Scientist: How does a binder grip a surface crowded with carboxylates and broken by hydrophobic patches? That is the problem posed by this site on a lyase from Sphingomonadales.

The target sequence is: MTNESEEYRPPSAFLQQLIDEEPALSGSADADAKLAELIELTGDADPANRDWALLILGQSEVETPEVLAALVAGMDDEEHEAALEALIGVAMRAPALALPRVRELLDGDTVDSMALEAAAYVADPSLLPLLEAIGREVEDDDDVFTTVLAEAIEACTRGSAPETV

The starting minibinder is: MIKDMTIKELREFVNSLSDDELEDFFKRALSQPLSRGQKREVRVLRLKYSHKTGKRFKFVIELRR

Modelled complex:
């Protein structure tokens, strides 16, 4: 008996190689070809491929309009994890485009730590009431949420994303 | 501490961990302030581990609005 819900792997051999080799995604014809294939996979039929493609693309240093467009589209992905990876990538590049989705997620019944990470990159003071409401429910011994929430509150108070030592 | 590691040191450290030690590592990583580059690497490592093991590491809070 196989428990398929516990297994998470991208079927794409290209993505597996990209994960293992971590090649450049800009600066050469080979890198441009890899970037194009990566972008195509953000729309792939398989949700594991989309999740990995959106993470790799969003965390890359490539700042082209094509990358941003793929990430913005990925925020609407029906797979929750893929949408969160896309959201982080948009928040880092174009905070104003991420803000409505971050607000929606912070107003939900369940909040993923990745939504708080995105909130820190968006760094919009209008998020503070939602962040403070979440803070009233975080347990004192929940070190993960204490930390990620404090960073989001600090960033939204400053109006700037966390960047430093 | 993870916050004092370079990206290379972080990768080497994680590569030295057993599968049982990885969940604790990710909890500890998220429990401290990290640079943008360190946060990126931790997120990549979470997916690499998920790829290797077939497990997902999710950190969520349920609210009682």
């Amino acid at each position: 008996m196989t428990n398929e819900s516990e297994e998470y792997r991208p079927p794409s051999a290209f993505l597996q190689q990209l994960i293992d080799e971590e090649p450049a995604l800009s600066g050469s014809a080979d890198a441009d070809a890899k970037l194009a294939e990566l972008i195509e996979l953000t729309g792939d039929a398989d949700p594991a491929n989309r999740d990995w493609a959106l993470l790799i693309l969003g965390q890359s240093e490539v700042e082209t309009p094509e990358v941003l467009a793929a990430l913005v589209a990925g925020m609407d992905d029906e797979e929750h994890e893929a949408a969160l990876e896309a959201l982080i990538g948009v928040a880092m590049r174009a905070p104003a485009l991420a803000l409505p989705r971050v607000r929606e997620l912070l107003d939900g019944d369940t909040v993923d730590s990745m939504a708080l990470e995105a909130a820190a990159y968006v760094a919009d003071p209008s998020l503070l009431p939602l962040l403070e409401a979440i803070g009233r429910e975080v347990e004192d011994d929940d070190d993960v949420f204490t930390t990620v929430l404090a960073e989001a509150i600090e960033a939204c108070t400053r109006g700037s994303a966390p960047e430093t030592v | 501490m993870i916050k004092d590691m370079t990206i290379k040191e972080l990768r080497e450290f994680v590569n030295s961990l057993s599968d049982d030690e990885l969940e604790d590592f990710f909890k500890r990583a998220l429990s401290q302030p990290l640079s943008r580059g360190q946060k990126r690497e931790v997120r990549v490592l979470r997916l690499k581990y998920s790829h290797k093991t077939g497990k997902r590491f999710k950190f969520v809070i349920e609210l009682r609005r």

Colleague: It has to cover the greasy patches without leaving charged groups buried and unpaired. All the structures and binding changes we discuss are computed, not measured.

Scientist: What does Leu47Lys do in the binder's third helix?

Colleague: It is predicted to stabilize the complex. Leucine rests against the target's Trp52 and Leu55. Lysine keeps those contacts, reaches Tyr8 and forms salt bridges with Asp51 and Glu85. Its hydrocarbon stem probably stands in for leucine while its tip pairs with the acids. This design becomes the parent sequence.

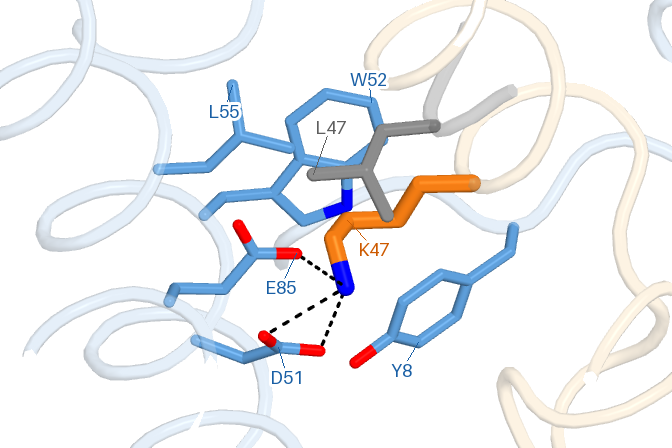
Leu47Lys, with the old side chain in gray, the new one in orange, and target Tyr8, Asp51, Trp52, Leu55 and Glu85 in blue. In every panel, a dashed line is a polar contact in that particular model; only those that persist from model to model count as bonds in the text.

Scientist: And Lys48Leu, next door?

Colleague: Predicted binding is much weaker. Lys48 touches the target's Glu7 and Trp52 and shares a backbone hydrogen bond with Tyr8. Leucine keeps only Trp52, and binder Arg11 loses its salt bridge to target Glu22. The neighborhood seems to rearrange, so the cause is hard to isolate.

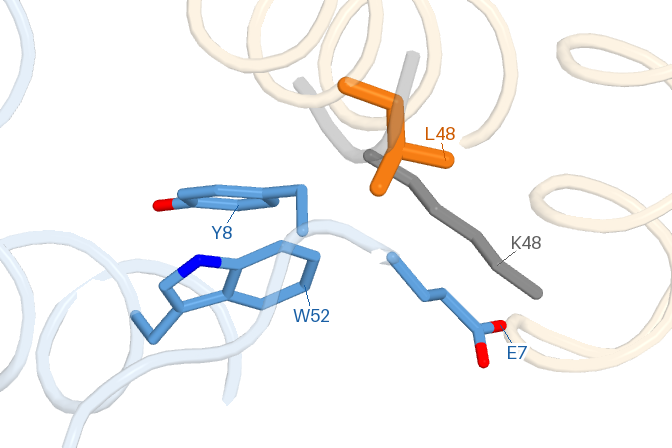
Lys48Leu beside target Glu7, Tyr8 and Trp52.

Scientist: What about Lys48Arg?

Colleague: Predicted affinity falls. Arginine stays against target Trp52 and pairs with Asp20, but gives up Glu7 and Tyr8. Positive charge alone is apparently not enough here.

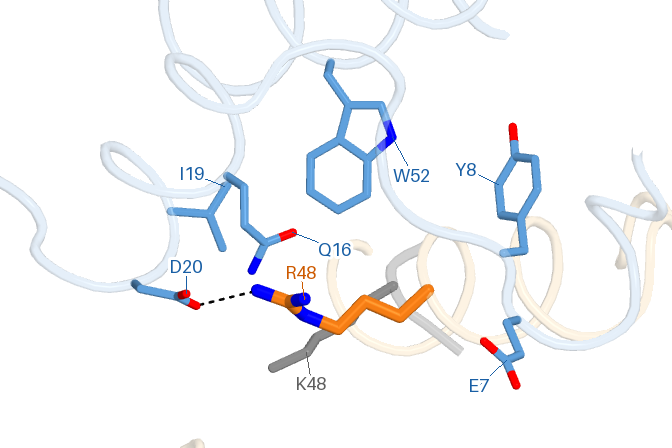
Lys48Arg with target Glu7, Tyr8, Asp20 and Trp52.

Scientist: How does the same exchange fare as Lys47Arg?

Colleague: That design is predicted to bind worse. Arginine keeps the bridges to target Asp51 and Glu85 and adds Glu81, but binder Lys58 loses its own bridge to Glu81. The larger group may merely take over a neighbor's partner.

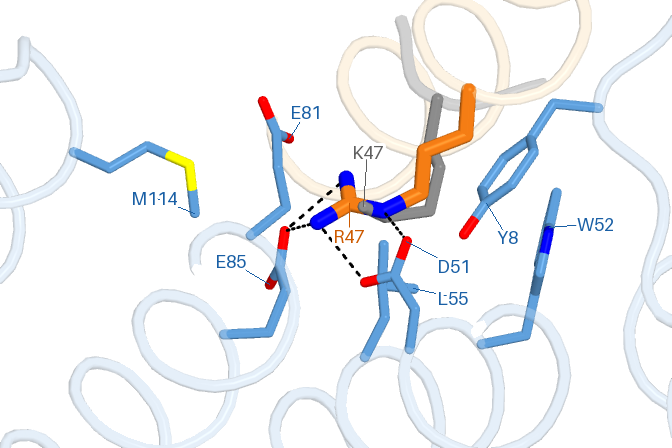
Lys47Arg among target Asp51, Trp52, Glu81 and Glu85.

Scientist: What happens with Arg11Gln, in the first helix?

Colleague: It is predicted to destabilize the complex. Arg11 forms a salt bridge with target Glu22, whereas neutral glutamine finds no lasting partner. Losing that charge pair is the likely cost.

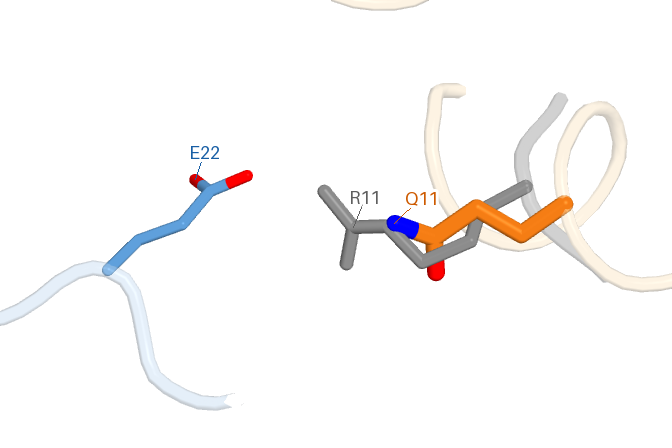
Arg11Gln near target Glu22.

Scientist: And Ser50Glu, back in the third helix?

Colleague: Predicted binding is weaker. Serine only grazes the target's Glu6, Glu7 and Tyr8, and glutamate just brushes Tyr8. Another negative charge may be unwelcome near those acids, though such faint contacts explain little.

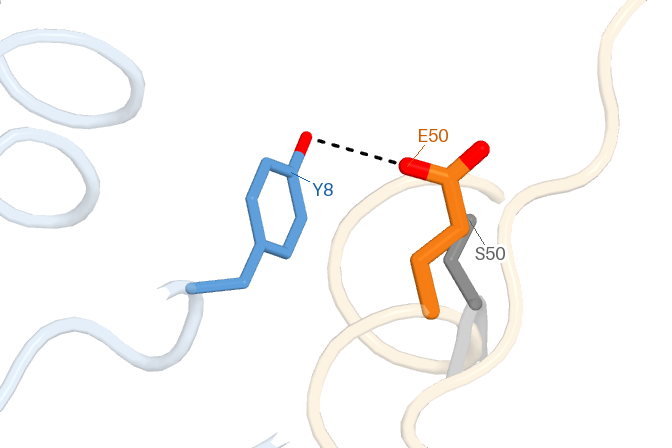
Ser50Glu near target Tyr8.

Scientist: What does Lys48His do?

Colleague: It is predicted to be damaging. Histidine retains the contacts with target Glu7, Tyr8 and Trp52 and even adds Arg9, so the local picture does not explain the result. Farther away, binder Arg11 parts from target Glu22, which may contribute.

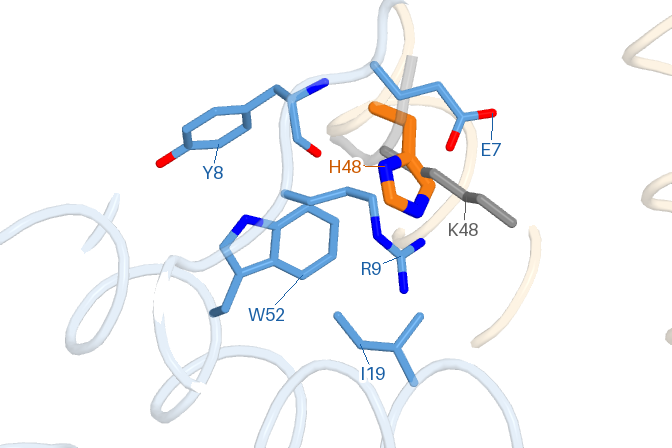
Lys48His with target Glu7, Tyr8, Arg9 and Trp52.

Scientist: How about Asp19Asn, in the second helix?

Colleague: Predicted affinity is essentially unchanged. Aspartate has no stable target contact in this parent sequence, and asparagine only skims target Asn3, so the charge seems to matter little. The substitution is not kept.

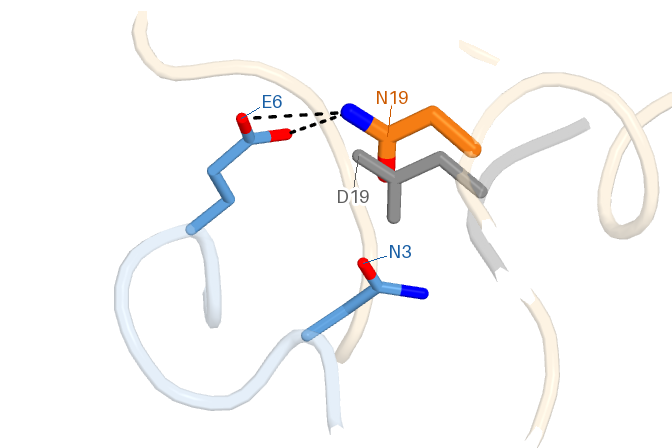
Asp19Asn near target Asn3 and Glu6.

Scientist: And Leu17Ser, in the loop before that helix?

Colleague: The design is predicted to bind worse. Either residue scarcely reaches target Asn3, so direct contacts offer no explanation. Leucine might support the binder's own fold, but that is conjecture.

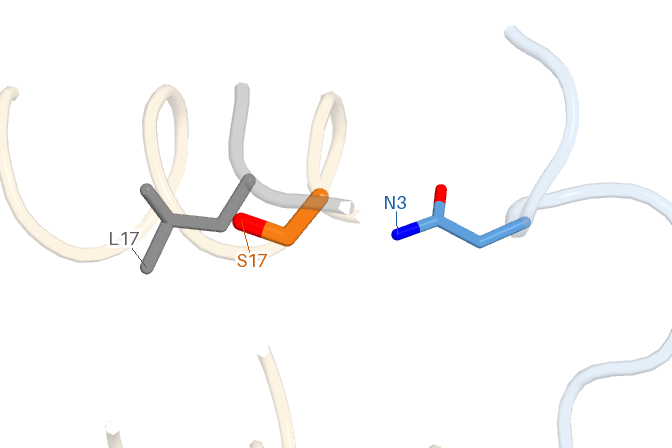
Leu17Ser near target Asn3.

Scientist: What comes of Arg43Lys, in the third helix?

Colleague: Predicted affinity falls. Arg43 hydrogen-bonds to target Gln59 and forms a salt bridge with Glu117. Lysine keeps the bridge and lies against Leu55 and Gln59, but the hydrogen bond goes. Arginine's broad guanidinium group is probably better at serving both partners.

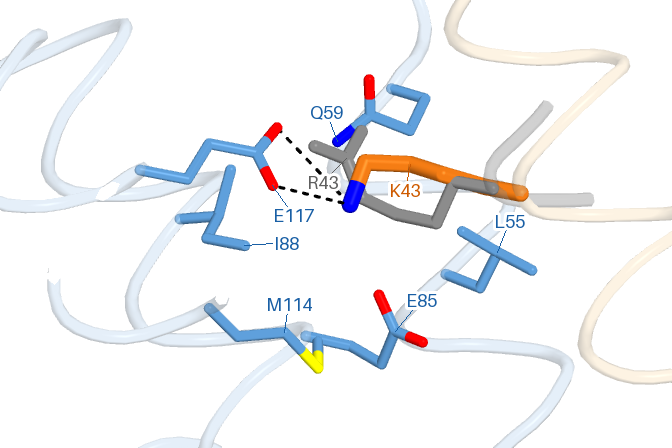
Arg43Lys with target Leu55, Gln59 and Glu117.

Scientist: And Gln32Glu, in the loop after the second helix?

Colleague: It is predicted to be tolerated, with no real gain. Glutamine's glancing contact with target Thr147 disappears, as do some contacts of binder Ser31, apparently at little cost. The parent sequence keeps glutamine.

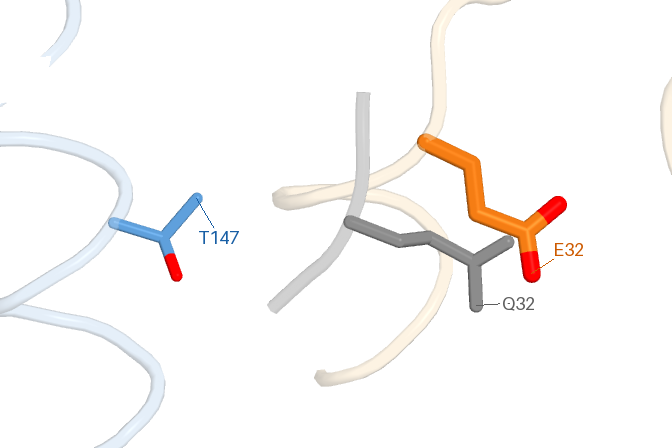
Gln32Glu near target Thr147.

Scientist: What about Glu62Lys, in the binder's strand?

Colleague: Predicted binding is stronger. Glutamate lies against target Thr110, while lysine only brushes Asp109, Thr110 and Glu137. No salt bridge appears, so the benefit plausibly comes from replacing repulsion with longer-range attraction beside an acidic stretch. The parent sequence now carries Leu47Lys/Glu62Lys.

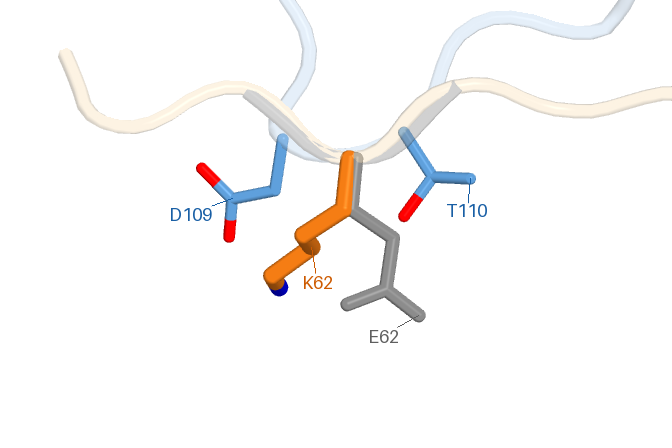
Glu62Lys beside target Asp109 and Thr110.

Scientist: How does Lys47Pro fare?

Colleague: It is predicted to be severely damaging, and the binder can no longer be placed reliably on the target. Proline cannot reproduce lysine's salt bridges to target Asp51 and Glu85, and with no backbone amide hydrogen it probably disrupts the helix too.

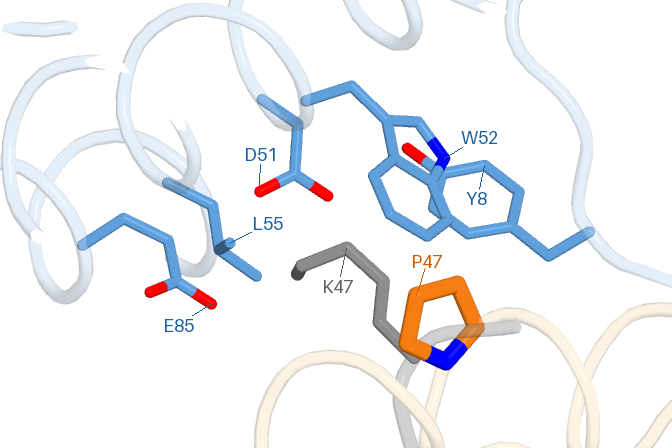
Lys47Pro laid onto the parent sequence's pose, with target Tyr8, Asp51, Trp52, Leu55 and Glu85.

Scientist: And Ile61Leu, in the strand?

Colleague: Predicted binding is about the same. Leucine preserves the backbone hydrogen bond to target Val111 and the contact with Phe145, though it loses isoleucine's packing against Val111 and Val138. Strand pairing plus a hydrophobic side chain may suffice. Isoleucine stays.

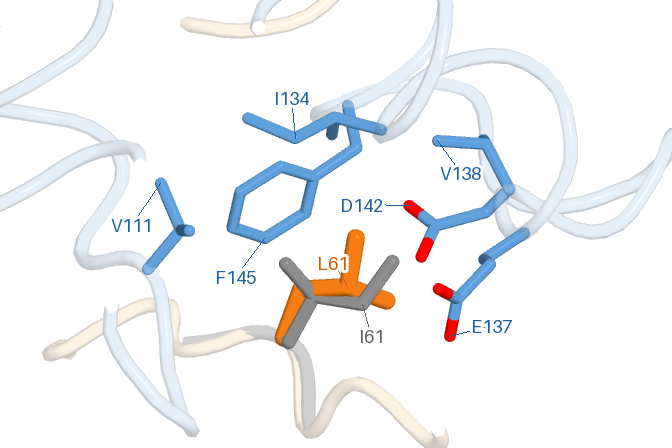
Ile61Leu with target Val111, Val138 and Phe145.

Scientist: What does Lys48Leu do now that the binder has Lys62?

Colleague: Again, predicted affinity falls sharply. Leucine holds on to target Trp52 but loses Glu7 and Tyr8, and binder Arg11 switches from target Glu22 to Asp20. The strand substitution offers no rescue.

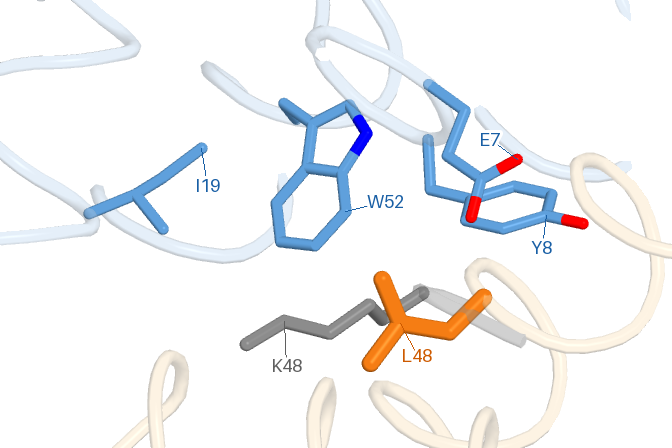
Lys48Leu with target Glu7, Tyr8, Ile19 and Trp52.

Scientist: What about Phe59Trp, just before the strand?

Colleague: Predicted affinity holds steady. Both residues make a backbone hydrogen bond to target Ser113 and touch Val144. The larger ring also reaches Phe145, but binder Arg65 loses its bridge to target Asp107, perhaps offsetting that. Phenylalanine is retained.

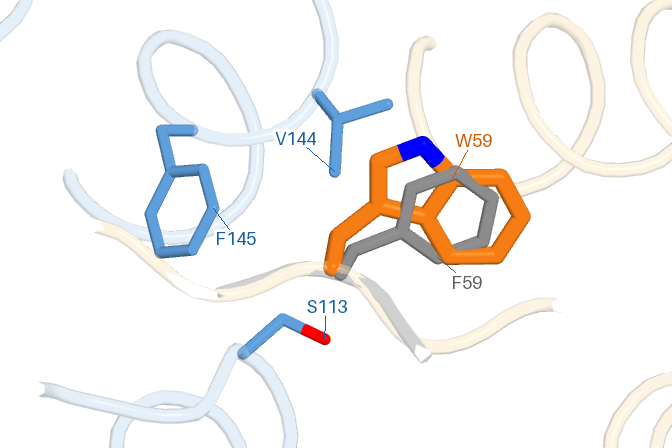
Phe59Trp with target Ser113, Val144 and Phe145.

Scientist: And Lys48Ala?

Colleague: It is predicted to destabilize the complex greatly. Alanine still touches target Glu7 and Trp52 and keeps the backbone bond to Tyr8, so those contacts cannot explain lysine's advantage. Hydrogen bonds to target Gln59 and Thr147 vanish elsewhere. Lysine's particular combination of shape and charge may be what matters, since the nonpolar replacements fare worst and arginine and histidine also fall short.

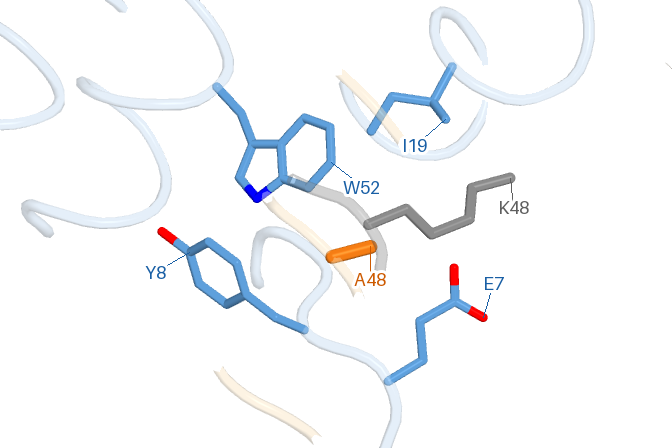
Lys48Ala with target Glu7, Tyr8, Ile19 and Trp52.

Scientist: Which design comes out best overall?

Colleague: Leu47Lys/Glu62Lys, which is predicted to bind far better than the starting minibinder, with a confidently modelled interface.

Its sequence is: MIKDMTIKELREFVNSLSDDELEDFFKRALSQPLSRGQKREVRVLRKKYSHKTGKRFKFVIKLRR

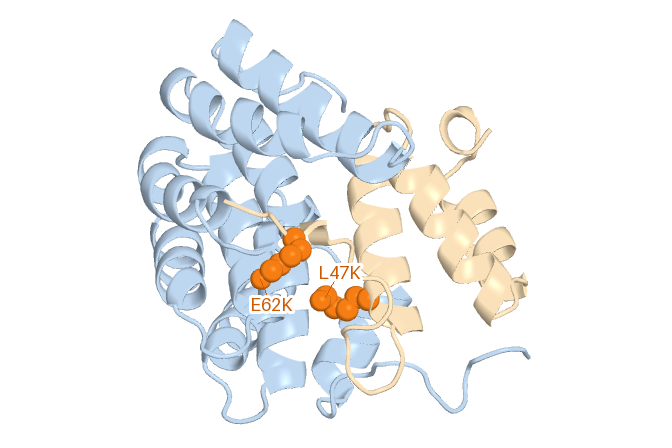
The whole final complex, with the target in pale blue, the binder in pale orange and the Leu47Lys/Glu62Lys side chains as orange spheres.

Scientist: So what does this target want from a binder?

Colleague: The predictions favor positive side chains fitted to their surroundings. On the binder's third helix, that means Lys47 lying across target Trp52 and Leu55 to reach Asp51 and Glu85, Lys48 beside target Glu7 and Trp52, and Arg43 linking target Gln59 and Glu117. They also favor binder Arg11 opposite target Glu22, and lysine over glutamate at binder position 62. Around the strand, binder residues 59, 61 and 63 pair with the target's backbone and supply hydrophobic side chains, with some latitude in shape at 59 and 61.

The predictions argue against proline at binder position 47, nonpolar residues at 48, glutamate at 50 and serine in place of Leu17. Nor do they treat lysine and arginine as interchangeable: that swap weakens predicted binding at positions 43, 47 and 48 alike.